The target is a DUF413 domain-containing protein from Vibrio.

Target sequence: MKHIQFRMGQHQFEDHENFPDGFVESGHFTDAEEEMLVYWGETMMALACGELEPVNEEEAHFIFILAHPKLAMSPLEKVWLKYCDITCGSYLATESLRKKTFENKAYLRGRL

Starting minibinder: MSREELKKLAEEVIKILKKHGVKLKNPEFKPKESDYDADVIYAEITDEEKVKKILKEISKKLKVILDFVVGKNLIVAFLEGEDDLLQIKFELQ

Predicted structure:
Amino acid sequence: MKHIQFRMGQHQFEDHENFPDGFVESGHFTDAEEEMLVYWGETMMALACGELEPVNEEEAHFIFILAHPKLAMSPLEKVWLKYCDITCGSYLATESLRKKTFENKAYLRGRL
Amino acid sequence: MSREELKKLAEEVIKILKKHGVKLKNPEFKPKESDYDADVIYAEITDEEKVKKILKEISKKLKVILDFVVGKNLIVAFLEGEDDLLQIKFELQ
């Protein structure tokens, strides 16, 4: 059985503005997806916005797929992209947010 | 790329790493075990400035596009295939 290296957040991840009754009650997420958001969502947000540095290959790959979403492979990566699609709303808003996040992290990644 | 082609690519990457005196872990290469996993080459390095130079050589010699992510005590390079990804994890000493 593979151990999850991805760090859990220090606090349960919540989004009362978009999901006032919780993730599952919104009808958008399964129980398993809610568990992943609740326990890993804070870390995923912090990595995505550049407030937290990756400390292992799972966290590094998560940052990589923010610029390459079709290469998402883990359930954590997929649920995060799903959360971002739902909460950002329109295609243009979602794309702009991803570009700003990527630009803010440019010093932490590169392409050769 | 096929699994055979990716294995050959990993062997060439390991050869280049060894040429530069990069210390590889045991095992040097861990193949993925599921669709949620990636093939990984495990390396140690004491001079992080060397990593970019080595990655540039790998990209040029093997004609691959490389992305990398810099972390607190690691740098992870990603060699992108059509359906598969080879990773090089450089653990900083």
């Amino acid at each position: 059985m593979k151990h999850i290296q991805f760090r859990m957040g220090q606090h349960q991840f919540e989004d009362h503005e978009n999901f006032p009754d919780g993730f599952v009650e919104s009808g958008h997420f399964t129980d398993a997806e809610e568990e992943m958001l609740v326990y890993w969502g804070e870390t995923m947000m912090a990595l995505a916005c550049g407030e937290l540095e990756p400390v292992n290959e799972e966290e590094a790959h998560f940052i990589f797929i923010l610029a390459h979403p079709k290469l998402a492979m883990s359930p954590l990566e997929k649920v995060w992209l799903k959360y971002c699609d739902i909460t950002c709303g329109s295609y243009l808003a979602t794309e702009s947010l991803r570009k700003k996040t990527f630009e803010n992290k440019a010093y932490l990644r590169g392409r050769l | 790329m096929s699994r055979e082609e990716l294995k050959k690519l990993a062997e060439e990457v390991i050869k280049i790493l060894k040429k530069h005196g990069v210390k590889l872990k045991n095992p040097e290469f861990k193949p993925k075990e599921s669709d949620y996993d990636a093939d990984v080459i495990y390396a140690e390095i004491t001079d992080e400035e060397k990593v970019k130079k080595i990655l540039k050589e790998i990209s040029k010699k093997l004609k691959v596009i490389l992305d990398f992510v810099v972390g607190k005590n690691l740098i992870v390079a990603f060699l992108e295939g059509e359906d598969d990804l080879l990773q090089i994890k450089f653990e900083l000493q």

None of these binders was made or assayed, so every structure and binding effect is a prediction.

What happens when the starting binder, the first template, takes the replacements Asp67Gln and Phe68Tyr in strand 2? Asp67 touches target Phe64 and forms a salt bridge with Arg111, while Phe68 contacts target Gly110 and Leu112. Predicted binding is essentially unchanged, so the template stays. Gln67 trades the salt bridge for a hydrogen bond to target His68, and Tyr68 rests on target Arg109 and Gly110. Gains and losses may cancel.

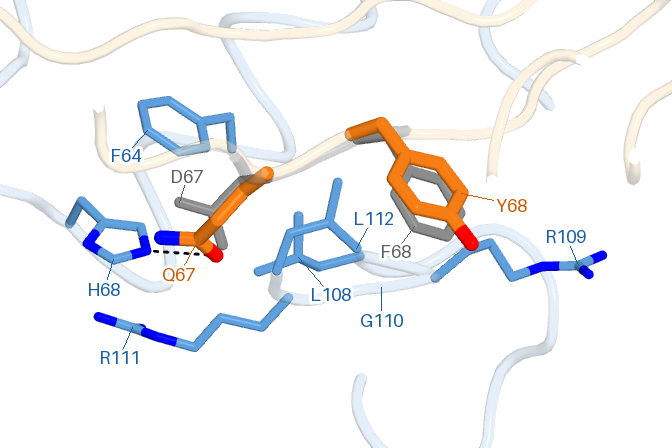
Asp67Gln and Phe68Tyr near target Phe64, His68 and Leu108 to Leu112, with old side chains gray, new ones orange and target residues blue. The close-ups each come from a single predicted structure, whose polar contacts are dashed; the text follows the consensus of the predictions, so the two can differ.

How does Val69Met fare, given that this strand 2 valine sits against Ala60, Ile63 and Phe64 of a target helix? Predicted affinity falls sharply. The mutant cannot be placed reliably on the target, perhaps because methionine is too long for the space valine fills.

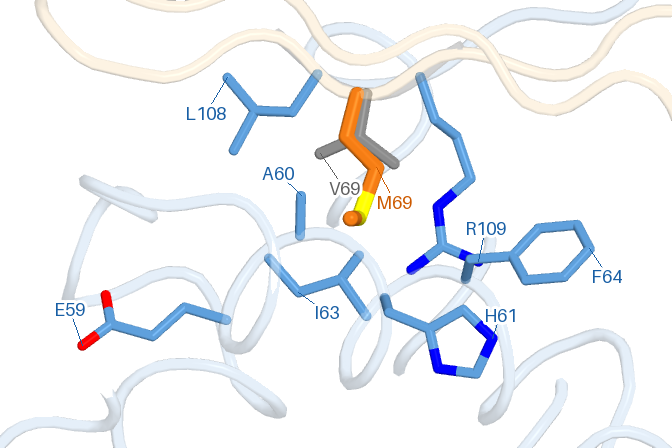
Val69Met overlaid on the template's pose, beside target Ala60, Ile63 and Phe64.

Binder Lys89, in strand 4, forms a salt bridge with target Glu57. What does Lys89Val do? It leaves predicted binding about level and is not kept. Val89 only grazes Glu57, but binder Tyr42 and Val76 now lean on that glutamate, so the bridge appears dispensable.

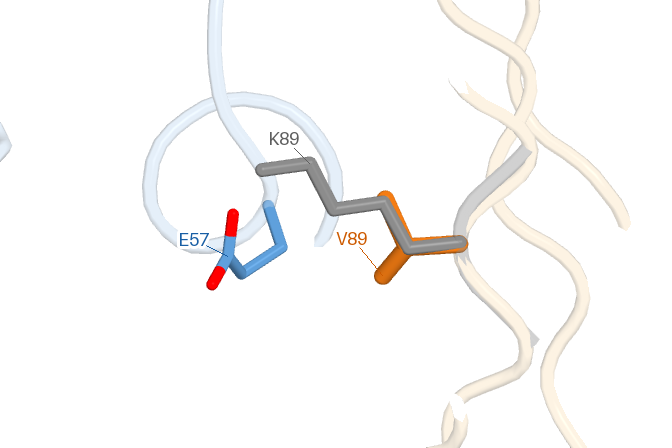
Lys89Val beside target Glu57.

What follows from Asn73Leu with Leu74Gln? Binder loop residue Asn73 has no lasting partner, while Leu74 in strand 3 touches target Val55 and Asn56. Predicted binding is greatly reduced, and no dependable pose emerges. Making a hydrophobic contact polar is a plausible cause, though neither replacement is tried alone.

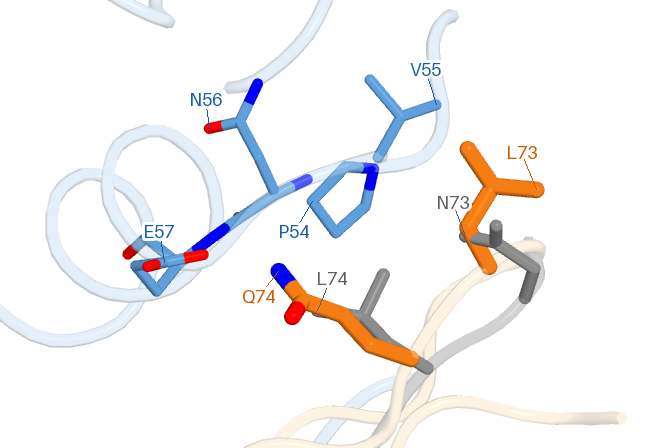
Asn73Leu and Leu74Gln overlaid on the template's pose, near target Pro54 to Glu57.

Ser59 in binder helix 2 brushes target Leu112, and Glu80 in strand 3 lies against target Leu71. What is the effect of Ser59Lys with Glu80Ile? Predicted affinity rises, and this mutant becomes the template. Lys59 hydrogen-bonds to the backbone of Leu112, and Ile80 joins the hydrophobic side chains around target Phe64. Either contact could account for the gain.

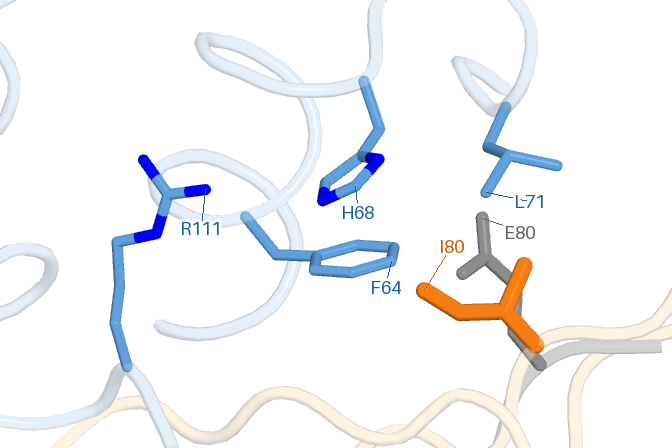
Glu80Ile with target Phe64, His68, Leu71 and Arg111.

How do Lys52Ser and Leu85Val act together? Lys52 in helix 2 hardly reaches target Arg109, and Leu85 in strand 4 touches target Phe64. Predicted binding is improved, and both are carried forward. Ser52 meets target Arg111, Val85 retains Phe64, and the binder loop at Asp35 and Tyr36 gains contacts with target Ser74 and Ile4. Smaller side chains, or less positive charge near the arginines, may let the binder settle better.

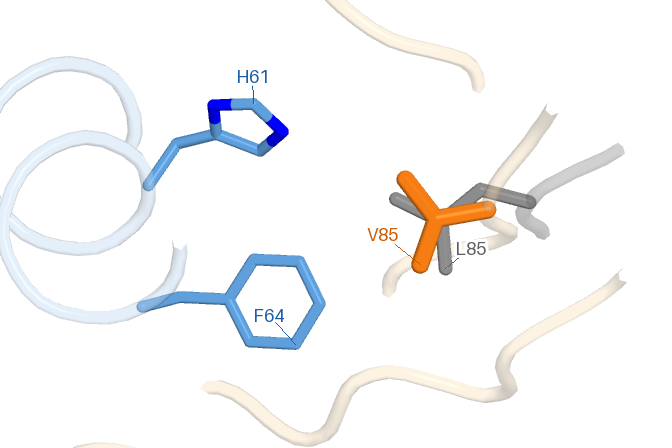
Leu85Val beside target His61 and Phe64.

What if Asp37Glu lengthens the binder loop residue that forms a salt bridge with target Lys2? The replacement is predicted to diminish binding. Glu37 loses the bridge and merely skims target Met73, while Asp35 and Tyr36 give up their new contacts. Since the charge is the same, the extra length probably unsettles the loop.

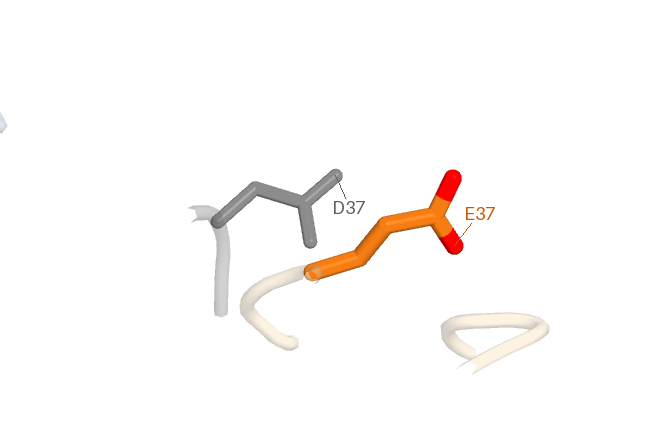
Asp37Glu, with the template overlaid on the mutant's pose and no target residue near enough to show.

Phe78 in binder strand 3 covers target Ala60, His61 and Phe64, and binder Val85 also touches Phe64. What comes of Phe78Met with Val85Phe? Predicted affinity falls steeply. Met78 no longer reaches Ala60, and Phe85 leaves Phe64 for target His61 and Met73. The lost ring at 78, the added bulk at 85, or both may spoil the fit against the helix.

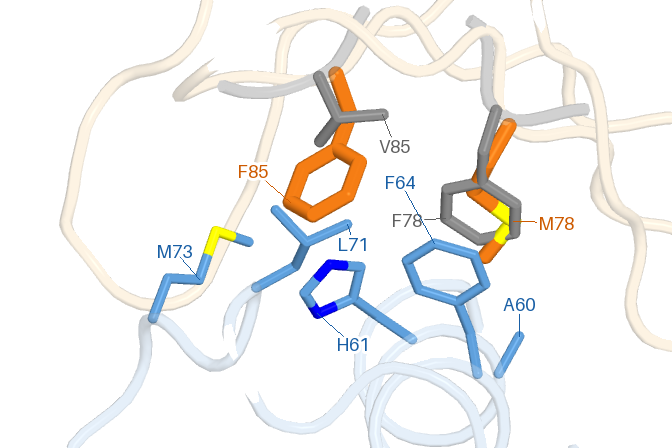
Phe78Met and Val85Phe with target Ala60, His61, Phe64 and Met73.

How does the binder respond to Ser52Tyr with Phe78Tyr, where Ser52 touches target Arg111 and Phe78 lies on the target helix? Predicted binding is about the same, and the template stands. Tyr52 just grazes target Leu112. Tyr78 loses target Ala60 but keeps His61 and Phe64, adding a hydrogen bond to the His61 backbone. Retaining the aromatic ring seems to preserve enough of the fit.

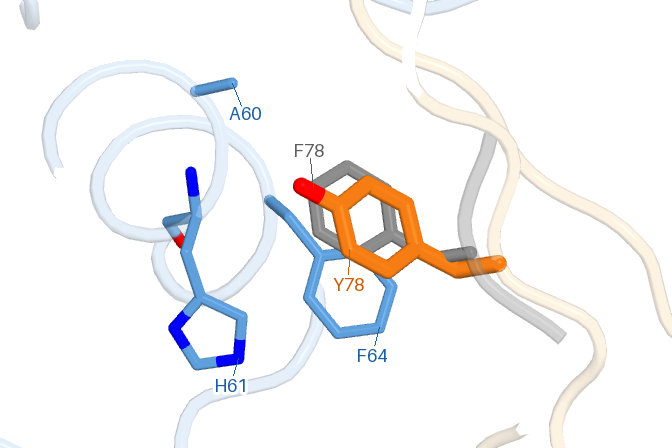
Phe78Tyr beside target Ala60, His61 and Phe64.

What do Tyr36Asn and Ile80His bring? Binder loop residue Tyr36 nestles among target Ile4, Ser74, Pro75 and Leu76, and Ile80 contacts target Phe64. Predicted binding is reduced. Asn36 only brushes target Met73 and Lys78, and binder Asp35 loses its backbone hydrogen bond to Ser74. His80 keeps Phe64 and adds target His68 and Leu71, so the missing tyrosine ring is the likelier cause, although the two effects are not separated.

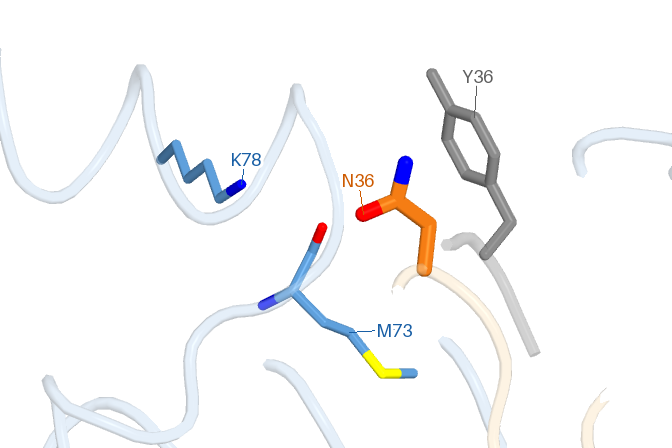
Tyr36Asn near target Met73 and Lys78, with the template overlaid on the mutant's pose.

Leu55 in binder helix 2 rests on target Leu112, and binder Lys89 pairs with target Glu57. Where do Leu55Met and Lys89Glu lead? They produce a large fall in predicted affinity. Met55 holds no consistent contact, and Glu89 puts a negative charge beside Glu57. Valine was tolerated at 89, so repulsion or the lost leucine contact is a more likely explanation than the missing salt bridge.

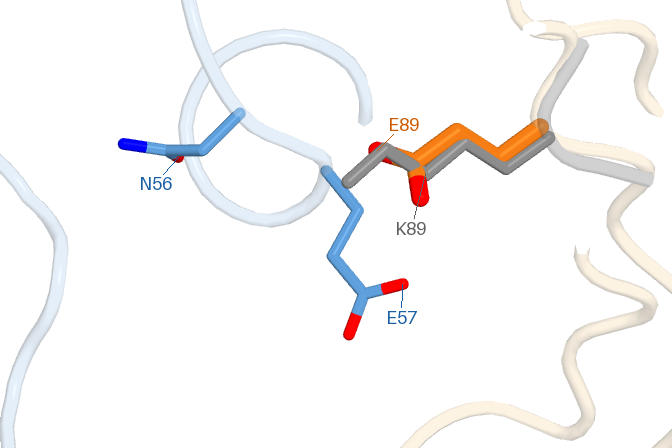
Lys89Glu near target Asn56 and Glu57.

What about Val40Ser, at a strand 1 position with no stable target contact? It is predicted to boost binding and enters the template. Ser40 makes no stable contact either, though binder Tyr36 now touches target Glu58 and binder Tyr42 leans on target Glu57. The effect may be indirect, since the serine's own contacts do not explain it.

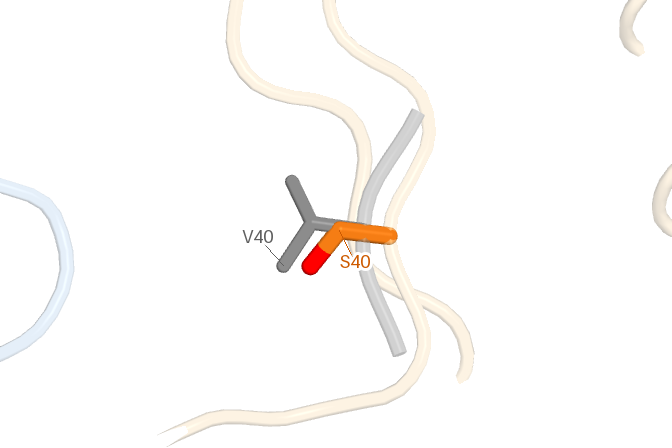
Val40Ser, with no target residue near enough to show.

What results from Phe68Asn with Phe78Ala? In the current template, Phe68 touches target Ala106 and Leu112, and Phe78 spans target Ala60, His61 and Phe64. Predicted binding is severely reduced, with no trustworthy placement of the binder. Removing both rings presumably strips hydrophobic surface from two parts of the interface.

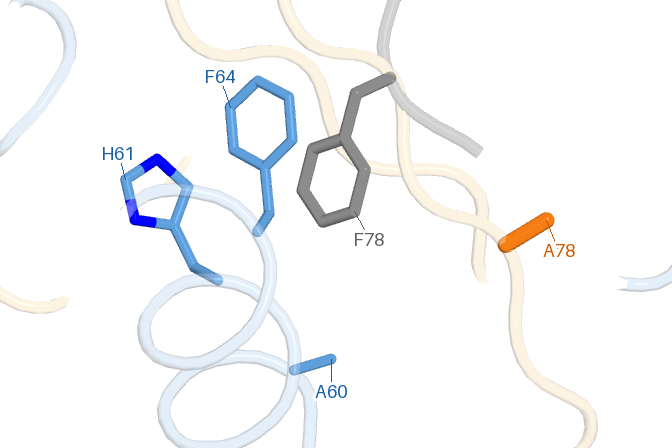
Phe78Ala overlaid on the template's pose, beside target Ala60, His61 and Phe64.

Binder loop residue Lys32 skims target Met73, and Glu48 in helix 2 forms a salt bridge with target Arg109. How does Lys32Arg with Glu48Lys compare? Predicted affinity holds roughly steady, and neither is adopted. Arg32 remains at the fringe of Met73, while Lys48 lies against target Tyr107. That contact may offset the lost bridge, or the bridge may contribute little.

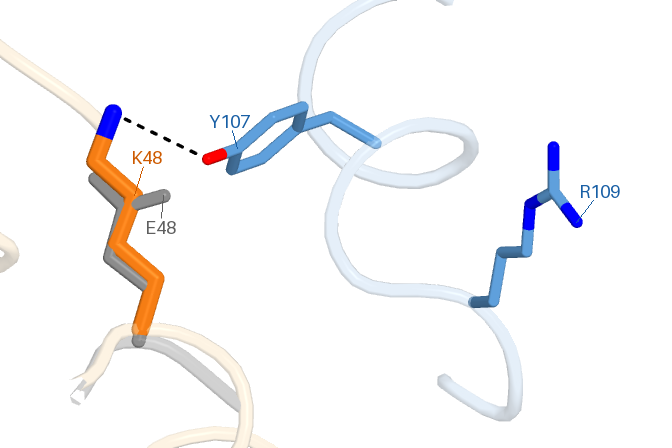
Glu48Lys with target Tyr107 and Arg109.

What happens with Asp37Leu and Val70Leu? In this template, Asp37 only grazes target Met73, and Val70 in strand 2 touches target Lys105. Predicted binding is practically unchanged, so the template is retained. Leu37 reaches target Glu57 and Glu58, and Leu70 shifts to target Leu108. Both positions seem to have room for leucine to find other partners.

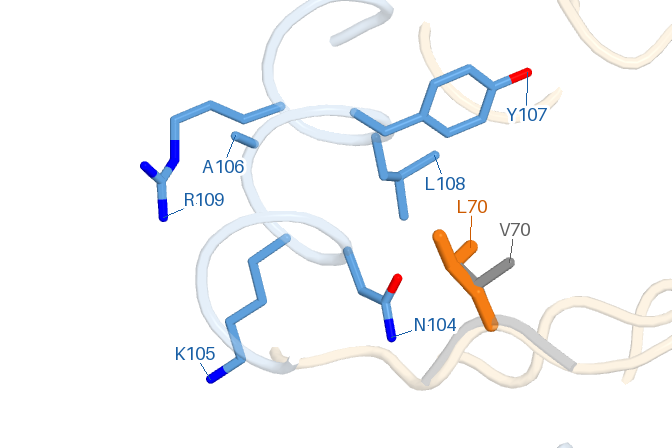
Val70Leu beside target Asn104 to Arg109.

How do Val69Met and Phe78Leu combine, when both original binder residues contact target Ala60 and Phe64? The pair is predicted to diminish binding strongly, and the mutant has no reliable pose. Val69Met did similar damage alone in an earlier template, so it may be sufficient here, leaving the effect of Leu78 unknown.

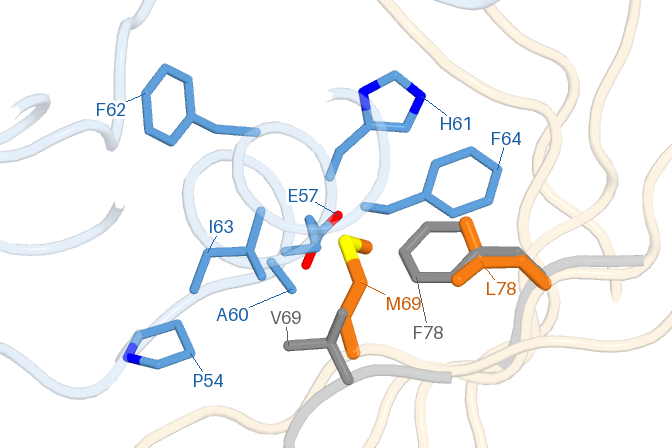
Val69Met and Phe78Leu overlaid on the template's pose, near target Ala60, His61, Ile63 and Phe64.

The best design overall carries Val40Ser, Lys52Ser, Ser59Lys, Glu80Ile and Leu85Val, and its predicted binding is greatly improved over the start.

Its sequence is: MSREELKKLAEEVIKILKKHGVKLKNPEFKPKESDYDADSIYAEITDEEKVSKILKEIKKKLKVILDFVVGKNLIVAFLIGEDDVLQIKFELQ

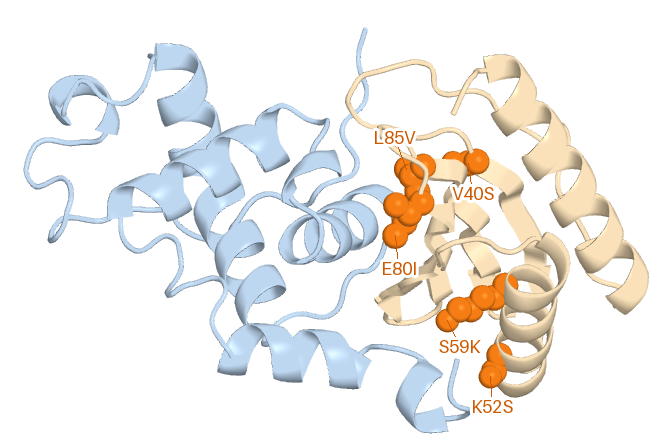
The final complex, with the target pale blue, the binder pale orange and side chains that differ from the start as orange spheres.

The predictions favor a hydrophobic sheet face against the target helix bearing Ala60, His61, Ile63 and Phe64. On the binder, that means a compact valine at 69, an aromatic ring at 78 and modest aliphatic side chains at 76, 80 and 85. Around this core, the favored design sets Leu74 against target Val55 and Asn56, Leu55 and Phe68 against target Leu112, and the Tyr36 ring against target Ser74 to Leu76. Serine is preferred to valine at 40, apparently indirectly. Many of these preferences rest on paired replacements and are therefore tentative.

The salt bridges from binder positions 48, 67 and 89 appear replaceable. The changes to avoid are methionine at 69 and glutamate at 37 and, less certainly, a negative charge facing target Glu57, a polar residue at 74, a bulky ring at 85, and loss of the aromatic side chains at 36, 68 and 78.